Client: The target is 4-oxalocrotonate tautomerase from Thiothrix: MPYIRVQLGKPVSPTETLRLADGITDVMTTILHKKQSLVSVSVETLPASQWFIGGQNMAEQTETTAFVSAKITEGTNTVEEKAQAIAAIYTLLGEVLGTLAEASYIVLDCLPATDWGYGGRTPASRKG

The starting antibody Fv is: VH: EVQLVESGGGLIQPGGSLRLSCAASGLTFSSIVLSWVRQAPGKGLEWVSVILVRDVTYYADSVKGRFTISRDNSKNTLYLQMNSLRAEDTAVYYCARIKNNRYSWGQGTLVTVSS VL: DIQMTQSPSSLSASVGDRVTITCQASQDIEFLLNWYQQKPGKAPKLLIYDADELHTGVPSRFSGSGSGTDFTFTISSLQPEDIATYYCQQYGDLSTTFGQGTRLEIK

Folding the sequences together gives this model.
Amino acid sequence: MPYIRVQLGKPVSPTETLRLADGITDVMTTILHKKQSLVSVSVETLPASQWFIGGQNMAEQTETTAFVSAKITEGTNTVEEKAQAIAAIYTLLGEVLGTLAEASYIVLDCLPATDWGYGGRTPASRKG
Amino acid sequence: EVQLVESGGGLIQPGGSLRLSCAASGLTFSSIVLSWVRQAPGKGLEWVSVILVRDVTYYADSVKGRFTISRDNSKNTLYLQMNSLRAEDTAVYYCARIKNNRYSWGQGTLVTVSS
Amino acid sequence: DIQMTQSPSSLSASVGDRVTITCQASQDIEFLLNWYQQKPGKAPKLLIYDADELHTGVPSRFSGSGSGTDFTFTISSLQPEDIATYYCQQYGDLSTTFGQGTRLEIK
Repeated sequence: MPYIRVQLGKPVSPTETLRLADGITDVMTTILHKKQSLVSVSVETLPASQWFIGGQNMAEQTETTAFVSAKITEGTNTVEEKAQAIAAIYTLLGEVLGTLAEASYIVLDCLPATDWGYGGRTPASRKG
Repeated sequence: EVQLVESGGGLIQPGGSLRLSCAASGLTFSSIVLSWVRQAPGKGLEWVSVILVRDVTYYADSVKGRFTISRDNSKNTLYLQMNSLRAEDTAVYYCARIKNNRYSWGQGTLVTVSS
Repeated sequence: DIQMTQSPSSLSASVGDRVTITCQASQDIEFLLNWYQQKPGKAPKLLIYDADELHTGVPSRFSGSGSGTDFTFTISSLQPEDIATYYCQQYGDLSTTFGQGTRLEIK
């Protein structure tokens, strides 16, 4: 049931977008054990001139920037699984986009089972 | 389509060593999960080892300390180094790629350990 | 490691029969279970993933059900080409252990 928002510091082709969405879906299912049909990924871009790291404008740098926020239910994954997912997403971004700035953040937003949902129902209500 | 081709199997005496290779095509190796699974003649499937991103590895207790999984991303090749081989290691060894919790299997390579 | 107990170990049935195979996990694995078919000399073939989802190209006579610790695989009307050994596989952890298999034969 995860929702993943991807924000990138450069334009991407339809092929690159598909590769990112496919790879993120694989991380969510294979590493975080989520149901594939419920993995929702959105990809958006910002101009590099609107992205700063250490106060430096990224339009003047060779590295690509990214931010990924993945919402998952709290308590459903171990520390090890979360660490592997963060590493896998960062590696995927670098493979698709080229050299990635180190200050590209991958965030796992762990939400209480009562505070989000799909199909109009919370995970708490689905457990019965 | 992903294709996986194992090689390097053969007949070896107990205590010997063997290195299996698995050549992959149609995928980017550094961002995927790869595994070795074996099947002794007339027996069921037994997970052997897995390698994750940044080369984090896990092993079945039966092979820990004797087998080493590794990969070379520049060659799209997965390896299994098998040392101190025993008769019970006799099996067909499959390499597998795990994607969306589903295994894609190679054809397997036979390792026979006997005197 | 999560242990998988598969039953029966062997089964003989007639063409047209309904066949049922079960797997029990040593701990709750939610829906994280696959079913495979293996014919002699061949690599395993995926039939069912995520406990109840039919893999592309697999005939609709095959199905899976269950969650948590108890899982069932069903062939609604057995066909001669269904002679094989069947395995469940859990992926609730990285060890991805298998059931011991069920050898299915036609009477």

Consultant: Every structure and outcome here is a computed prediction, and none comes from an assay.

Client: Numbering sequentially along the heavy chain (HC) and light chain (LC), the first trial is LC E53→W. The glutamate in CDR-L2 only grazes target K35. What happens?

Consultant: The design ranks about level with the start, which remains the running best. Tryptophan lies against K35, but HC N101 loses its packing against target T29.

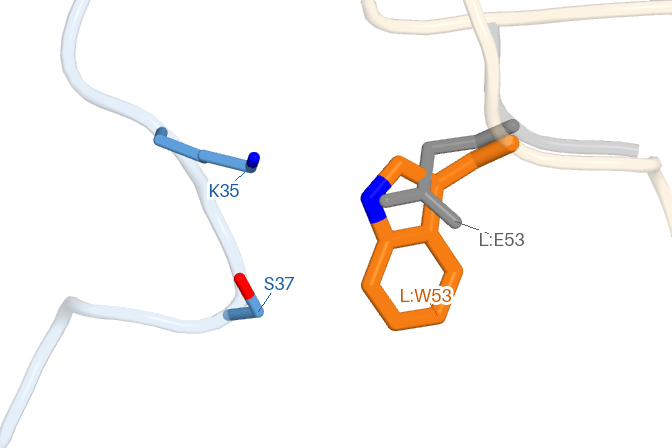
LC E53→W near target K35 and S37, with the old side chain gray, the new one orange and target residues blue. Only one of the repeated predictions is pictured each time, with dashes for its possible hydrogen bonds; the text follows the consensus of the predictions, so the two can differ.

Client: What about HC N101→S? This CDR-H3 asparagine rests against target T29 and hydrogen-bonds to its backbone, while its own backbone bonds to target T30.

Consultant: It ranks better and becomes the running best. Serine keeps those bonds without the packing, though HC S31 loses its bond to target E95. A shorter side chain may fit more comfortably here.

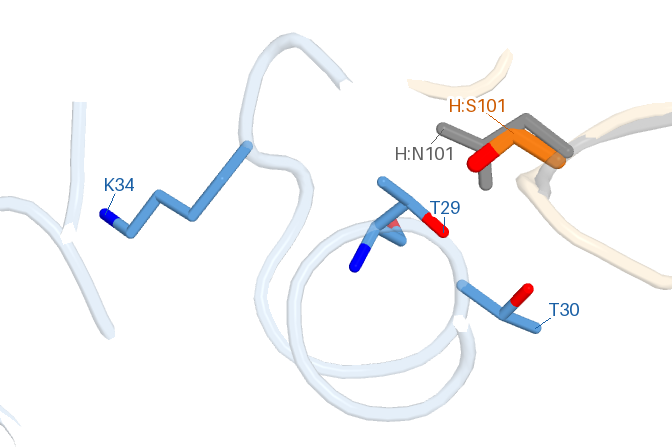
HC N101→S beside target T29, T30 and K34.

Client: Next come HC K99→R and HC S101→A together. The lysine forms a salt bridge with target D22 and leans on D26, and the serine has the bonds just described.

Consultant: The pair scores above the running best, and both carry forward. Arginine only brushes target D22, D26 and T30 in this model, while alanine keeps just the backbone bond to T30. The contacts don't explain the gain, and neither edit can be credited alone.

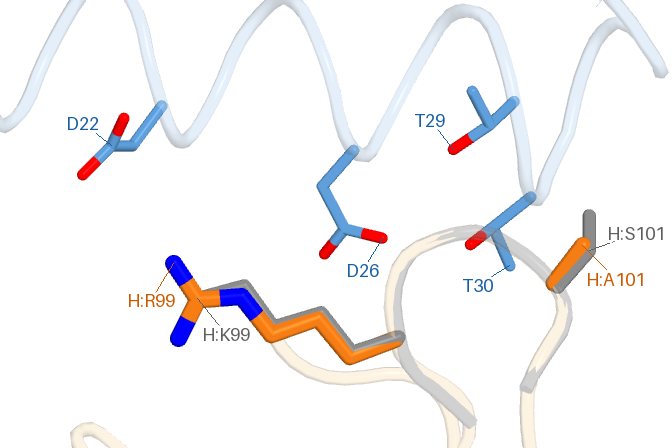
HC K99→R and HC S101→A with target D22, D26, T29 and T30.

Client: In CDR-L3, LC L94 sits against target H33. How does L94→M fare?

Consultant: The rank hardly moves, so leucine stays. Methionine meets H33 too, suggesting that either hydrophobic side chain serves.

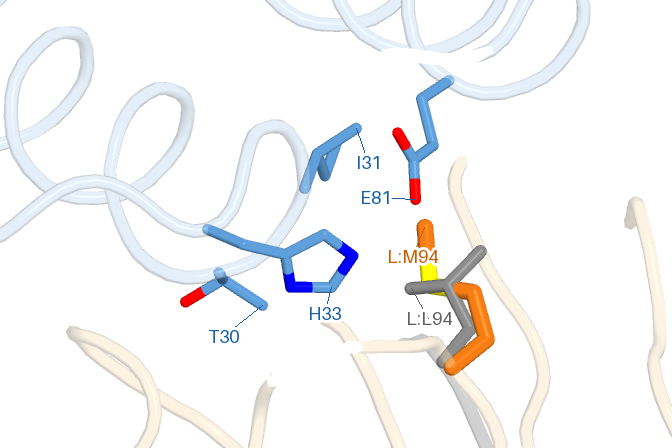
LC L94→M near target T30, I31, H33 and E81.

Client: And HC R54→K, in CDR-H2, where arginine lies against target A87?

Consultant: It scores about the same and is not kept. Lysine retains the charge but only skims target A87 and T91, so arginine's closer contact probably adds little.

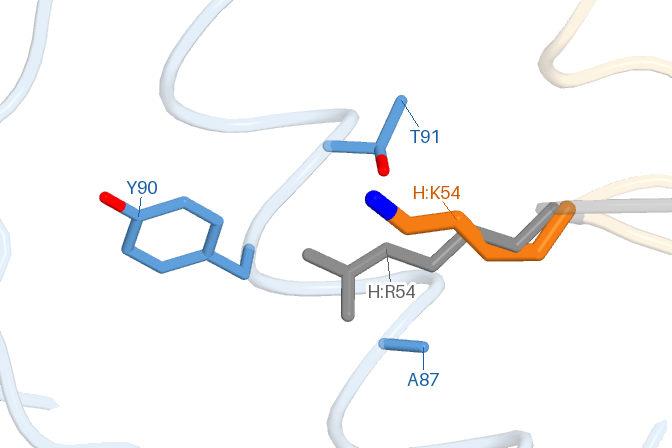
HC R54→K by target A87, Y90 and T91.

Client: LC L32, in CDR-L1, presses against target H33. What does L32→N do?

Consultant: This ranks higher, giving a new running best. Asparagine keeps the contact and adds a hydrogen bond to the H33 backbone, while LC D50 gains one to the backbone of target Q36. An amide can likely satisfy polar backbone atoms in this loop that leucine can only cover.

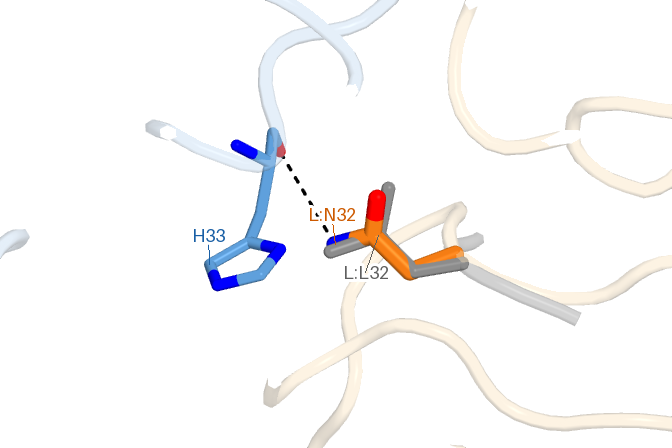
LC L32→N next to target H33.

Client: What of HC Y58→K? The CDR-H2 tyrosine makes only glancing contact with target E80.

Consultant: The ranking is essentially unchanged, and tyrosine stays. Lysine does form a salt bridge with E80, but the cost of shedding water from both charges may cancel the benefit.

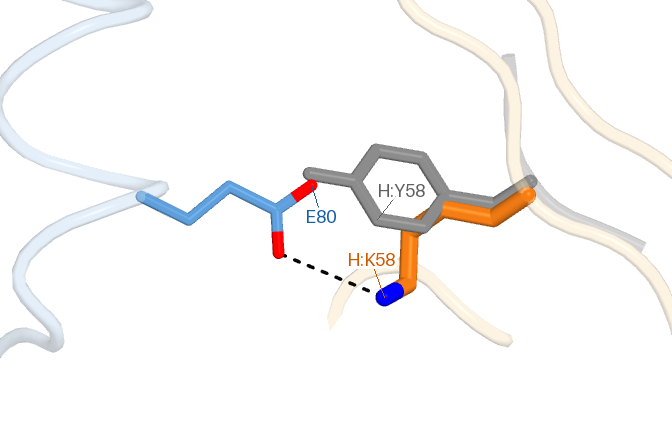
HC Y58→K facing target E80.

Client: Now HC V53→P with HC A101→Y. The CDR-H2 valine nestles against target A87, A88 and T91. The alanine touches target T29 and bonds to T30 through its backbone.

Consultant: Together they rank far worse, and both are dropped. Proline retains only A88. Tyrosine spreads across target T29, T30 and H33, bonding to H33 and the T30 backbone. HC Y58 gains a bond to target E80, but LC Y91 loses its hold on T30 and its packing against H33. Crowding by the new ring and lost valine packing are both plausible causes, and this trial cannot separate them.

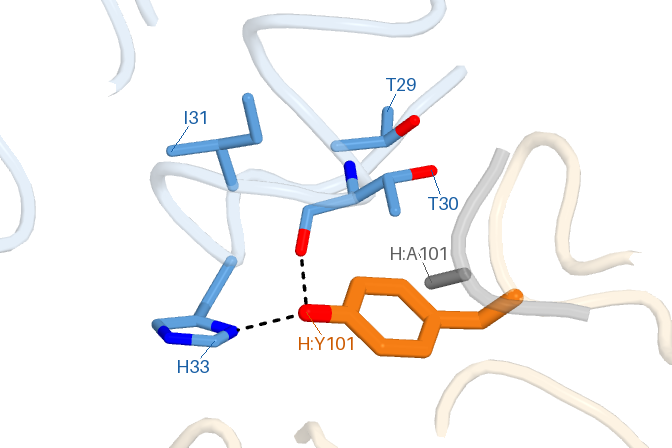
HC A101→Y among target T29, T30, I31 and H33.

Client: Take HC A101→L by itself, replacing that same alanine at target T29 and T30.

Consultant: It scores far below the running best, so alanine stays. Leucine touches T29, but the backbone bond to T30 disappears. HC S31 also loses its bond to target E95, which had returned, and LC Y91 its packing against H33. Bulk here probably pushes the loop out of place.

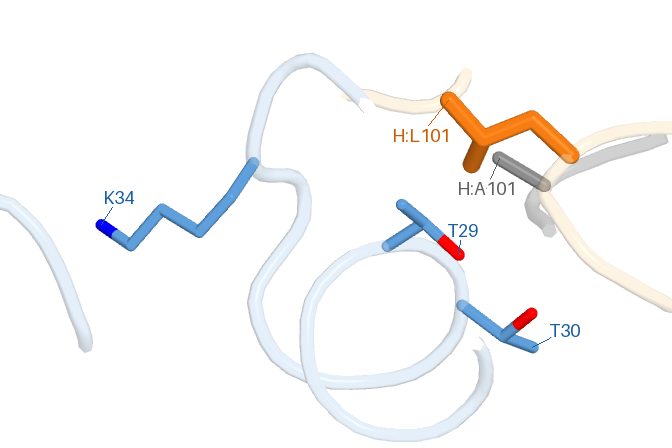
HC A101→L with target T29, T30 and K34.

Client: How about LC Y91→T? This CDR-L3 tyrosine contacts target T30 and H33, bonds to the T30 backbone, and bonds to H33 through its own backbone.

Consultant: The edit ranks better and joins the running best. Threonine keeps only the backbone bond to H33, and LC L94 loses touch with that histidine. However, the LC G92 backbone now bonds to H33, and HC Y58 to target E80. Removing the ring may let the loop's backbone settle around the histidine.

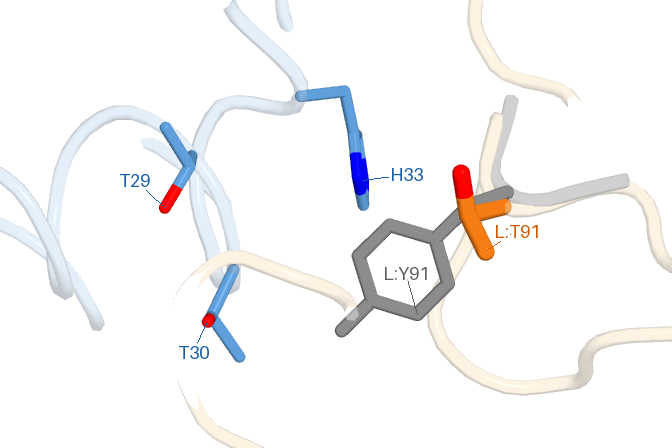
LC Y91→T near target T29, T30 and H33.

Client: In CDR-H1, HC V33 rests on target T30. What comes of V33→S?

Consultant: It ranks neither clearly higher nor lower, and valine remains. Serine finds no lasting contact, and HC L52 slips off target Q84, while HC R54 gains a bond to target T91. The valine's contact seems dispensable, or its loss is offset.

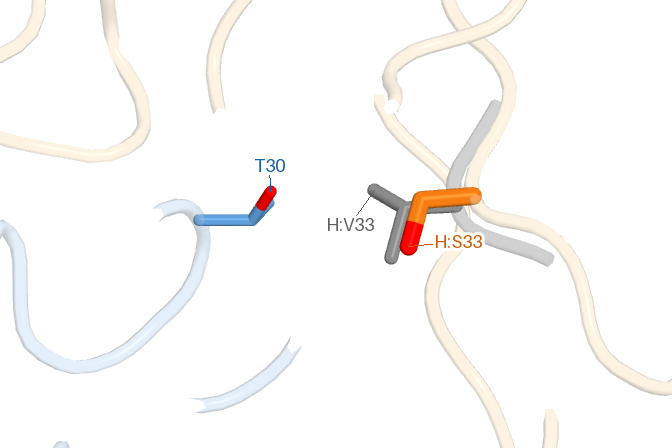
HC V33→S opposite target T30.

Client: And HC L52→N, where the CDR-H2 leucine lies against target Q84?

Consultant: That ranks lower and is set aside. Asparagine still touches Q84 and bonds to it and to target E80, and HC R54 gains a salt bridge with E80. But HC V53 shifts from target A88 and T91 toward I31 and Q84, and HC V56 leaves Q84. The polar gains apparently fail to repay the disturbed packing along this helix.

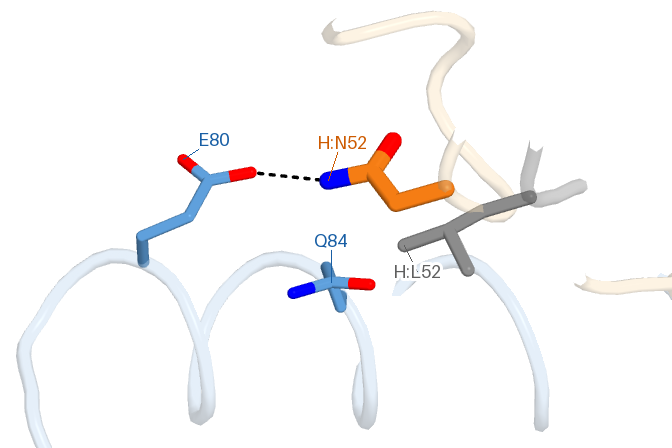
HC L52→N with target E80 and Q84.

Client: What happens with HC N100→Y? This CDR-H3 asparagine bonds to target T29 and the D26 backbone and touches Q36, while its own backbone bonds to D26 and T30.

Consultant: It scores on a par with the running best, so asparagine stays. Tyrosine gives up the old side-chain bonds, bonds to target D22, and lies along D22, T25, D26 and Q36. The bonds from its own backbone persist, and may be what matters most here.

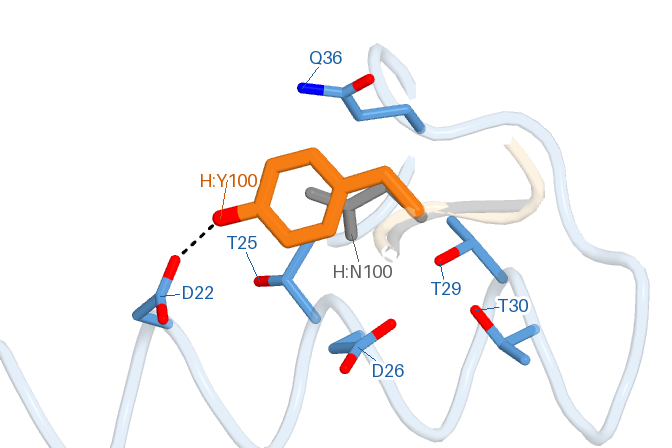
HC N100→Y amid target D22, T25, D26, T29, T30 and Q36.

Client: Then HC A101→G, where alanine's backbone bonds to target T30?

Consultant: Glycine ranks worse and is not adopted. That bond survives, though HC Y58 loses its bond to target E80. Without the methyl group, the loop may be too flexible or leave a small gap.

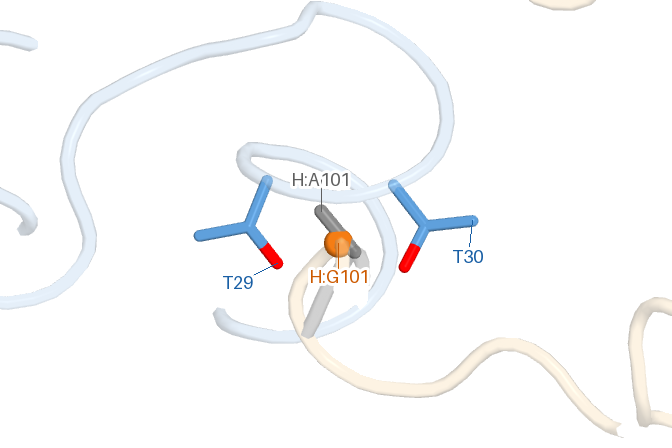
HC A101→G beside target T29 and T30.

Client: Which design is best overall?

Consultant: The one carrying HC K99→R, HC N101→A (by way of serine), LC L32→N and LC Y91→T. It ranks far above the start, with a confidently predicted interface.

Its sequence is: VH: EVQLVESGGGLIQPGGSLRLSCAASGLTFSSIVLSWVRQAPGKGLEWVSVILVRDVTYYADSVKGRFTISRDNSKNTLYLQMNSLRAEDTAVYYCARIRNARYSWGQGTLVTVSS VL: DIQMTQSPSSLSASVGDRVTITCQASQDIEFNLNWYQQKPGKAPKLLIYDADELHTGVPSRFSGSGSGTDFTFTISSLQPEDIATYYCQQTGDLSTTFGQGTRLEIK

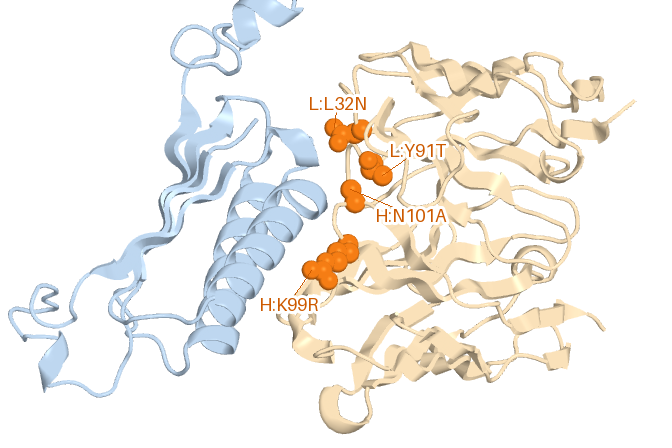
The whole final complex, with the target pale blue, the binder pale orange and side chains that differ from the start as orange spheres.

Client: So what does this target want from a binder?

Consultant: The predictions favor a CDR-H3 whose backbone, at HC 100 and 101, bonds to target D26 and T30. HC 101 does best small, with alanine ahead of both leucine and glycine, whereas HC 100 accepts asparagine or tyrosine. HC 99 is positive throughout, and its arginine forms a salt bridge with target D22 in the final model.

Around target H33, they favor an amide at LC 32 and a compact threonine at LC 91, with the LC 91 and 92 backbones bonding to the histidine. Along the target helix from Q84 to T91, they favor keeping hydrophobic HC L52, V53 and V56.

They argue against bulk or glycine at HC 101, and against trading the leucine at HC 52 for polar contacts. Added contacts at LC 53 or HC 58 bring no clear gain in predicted binding.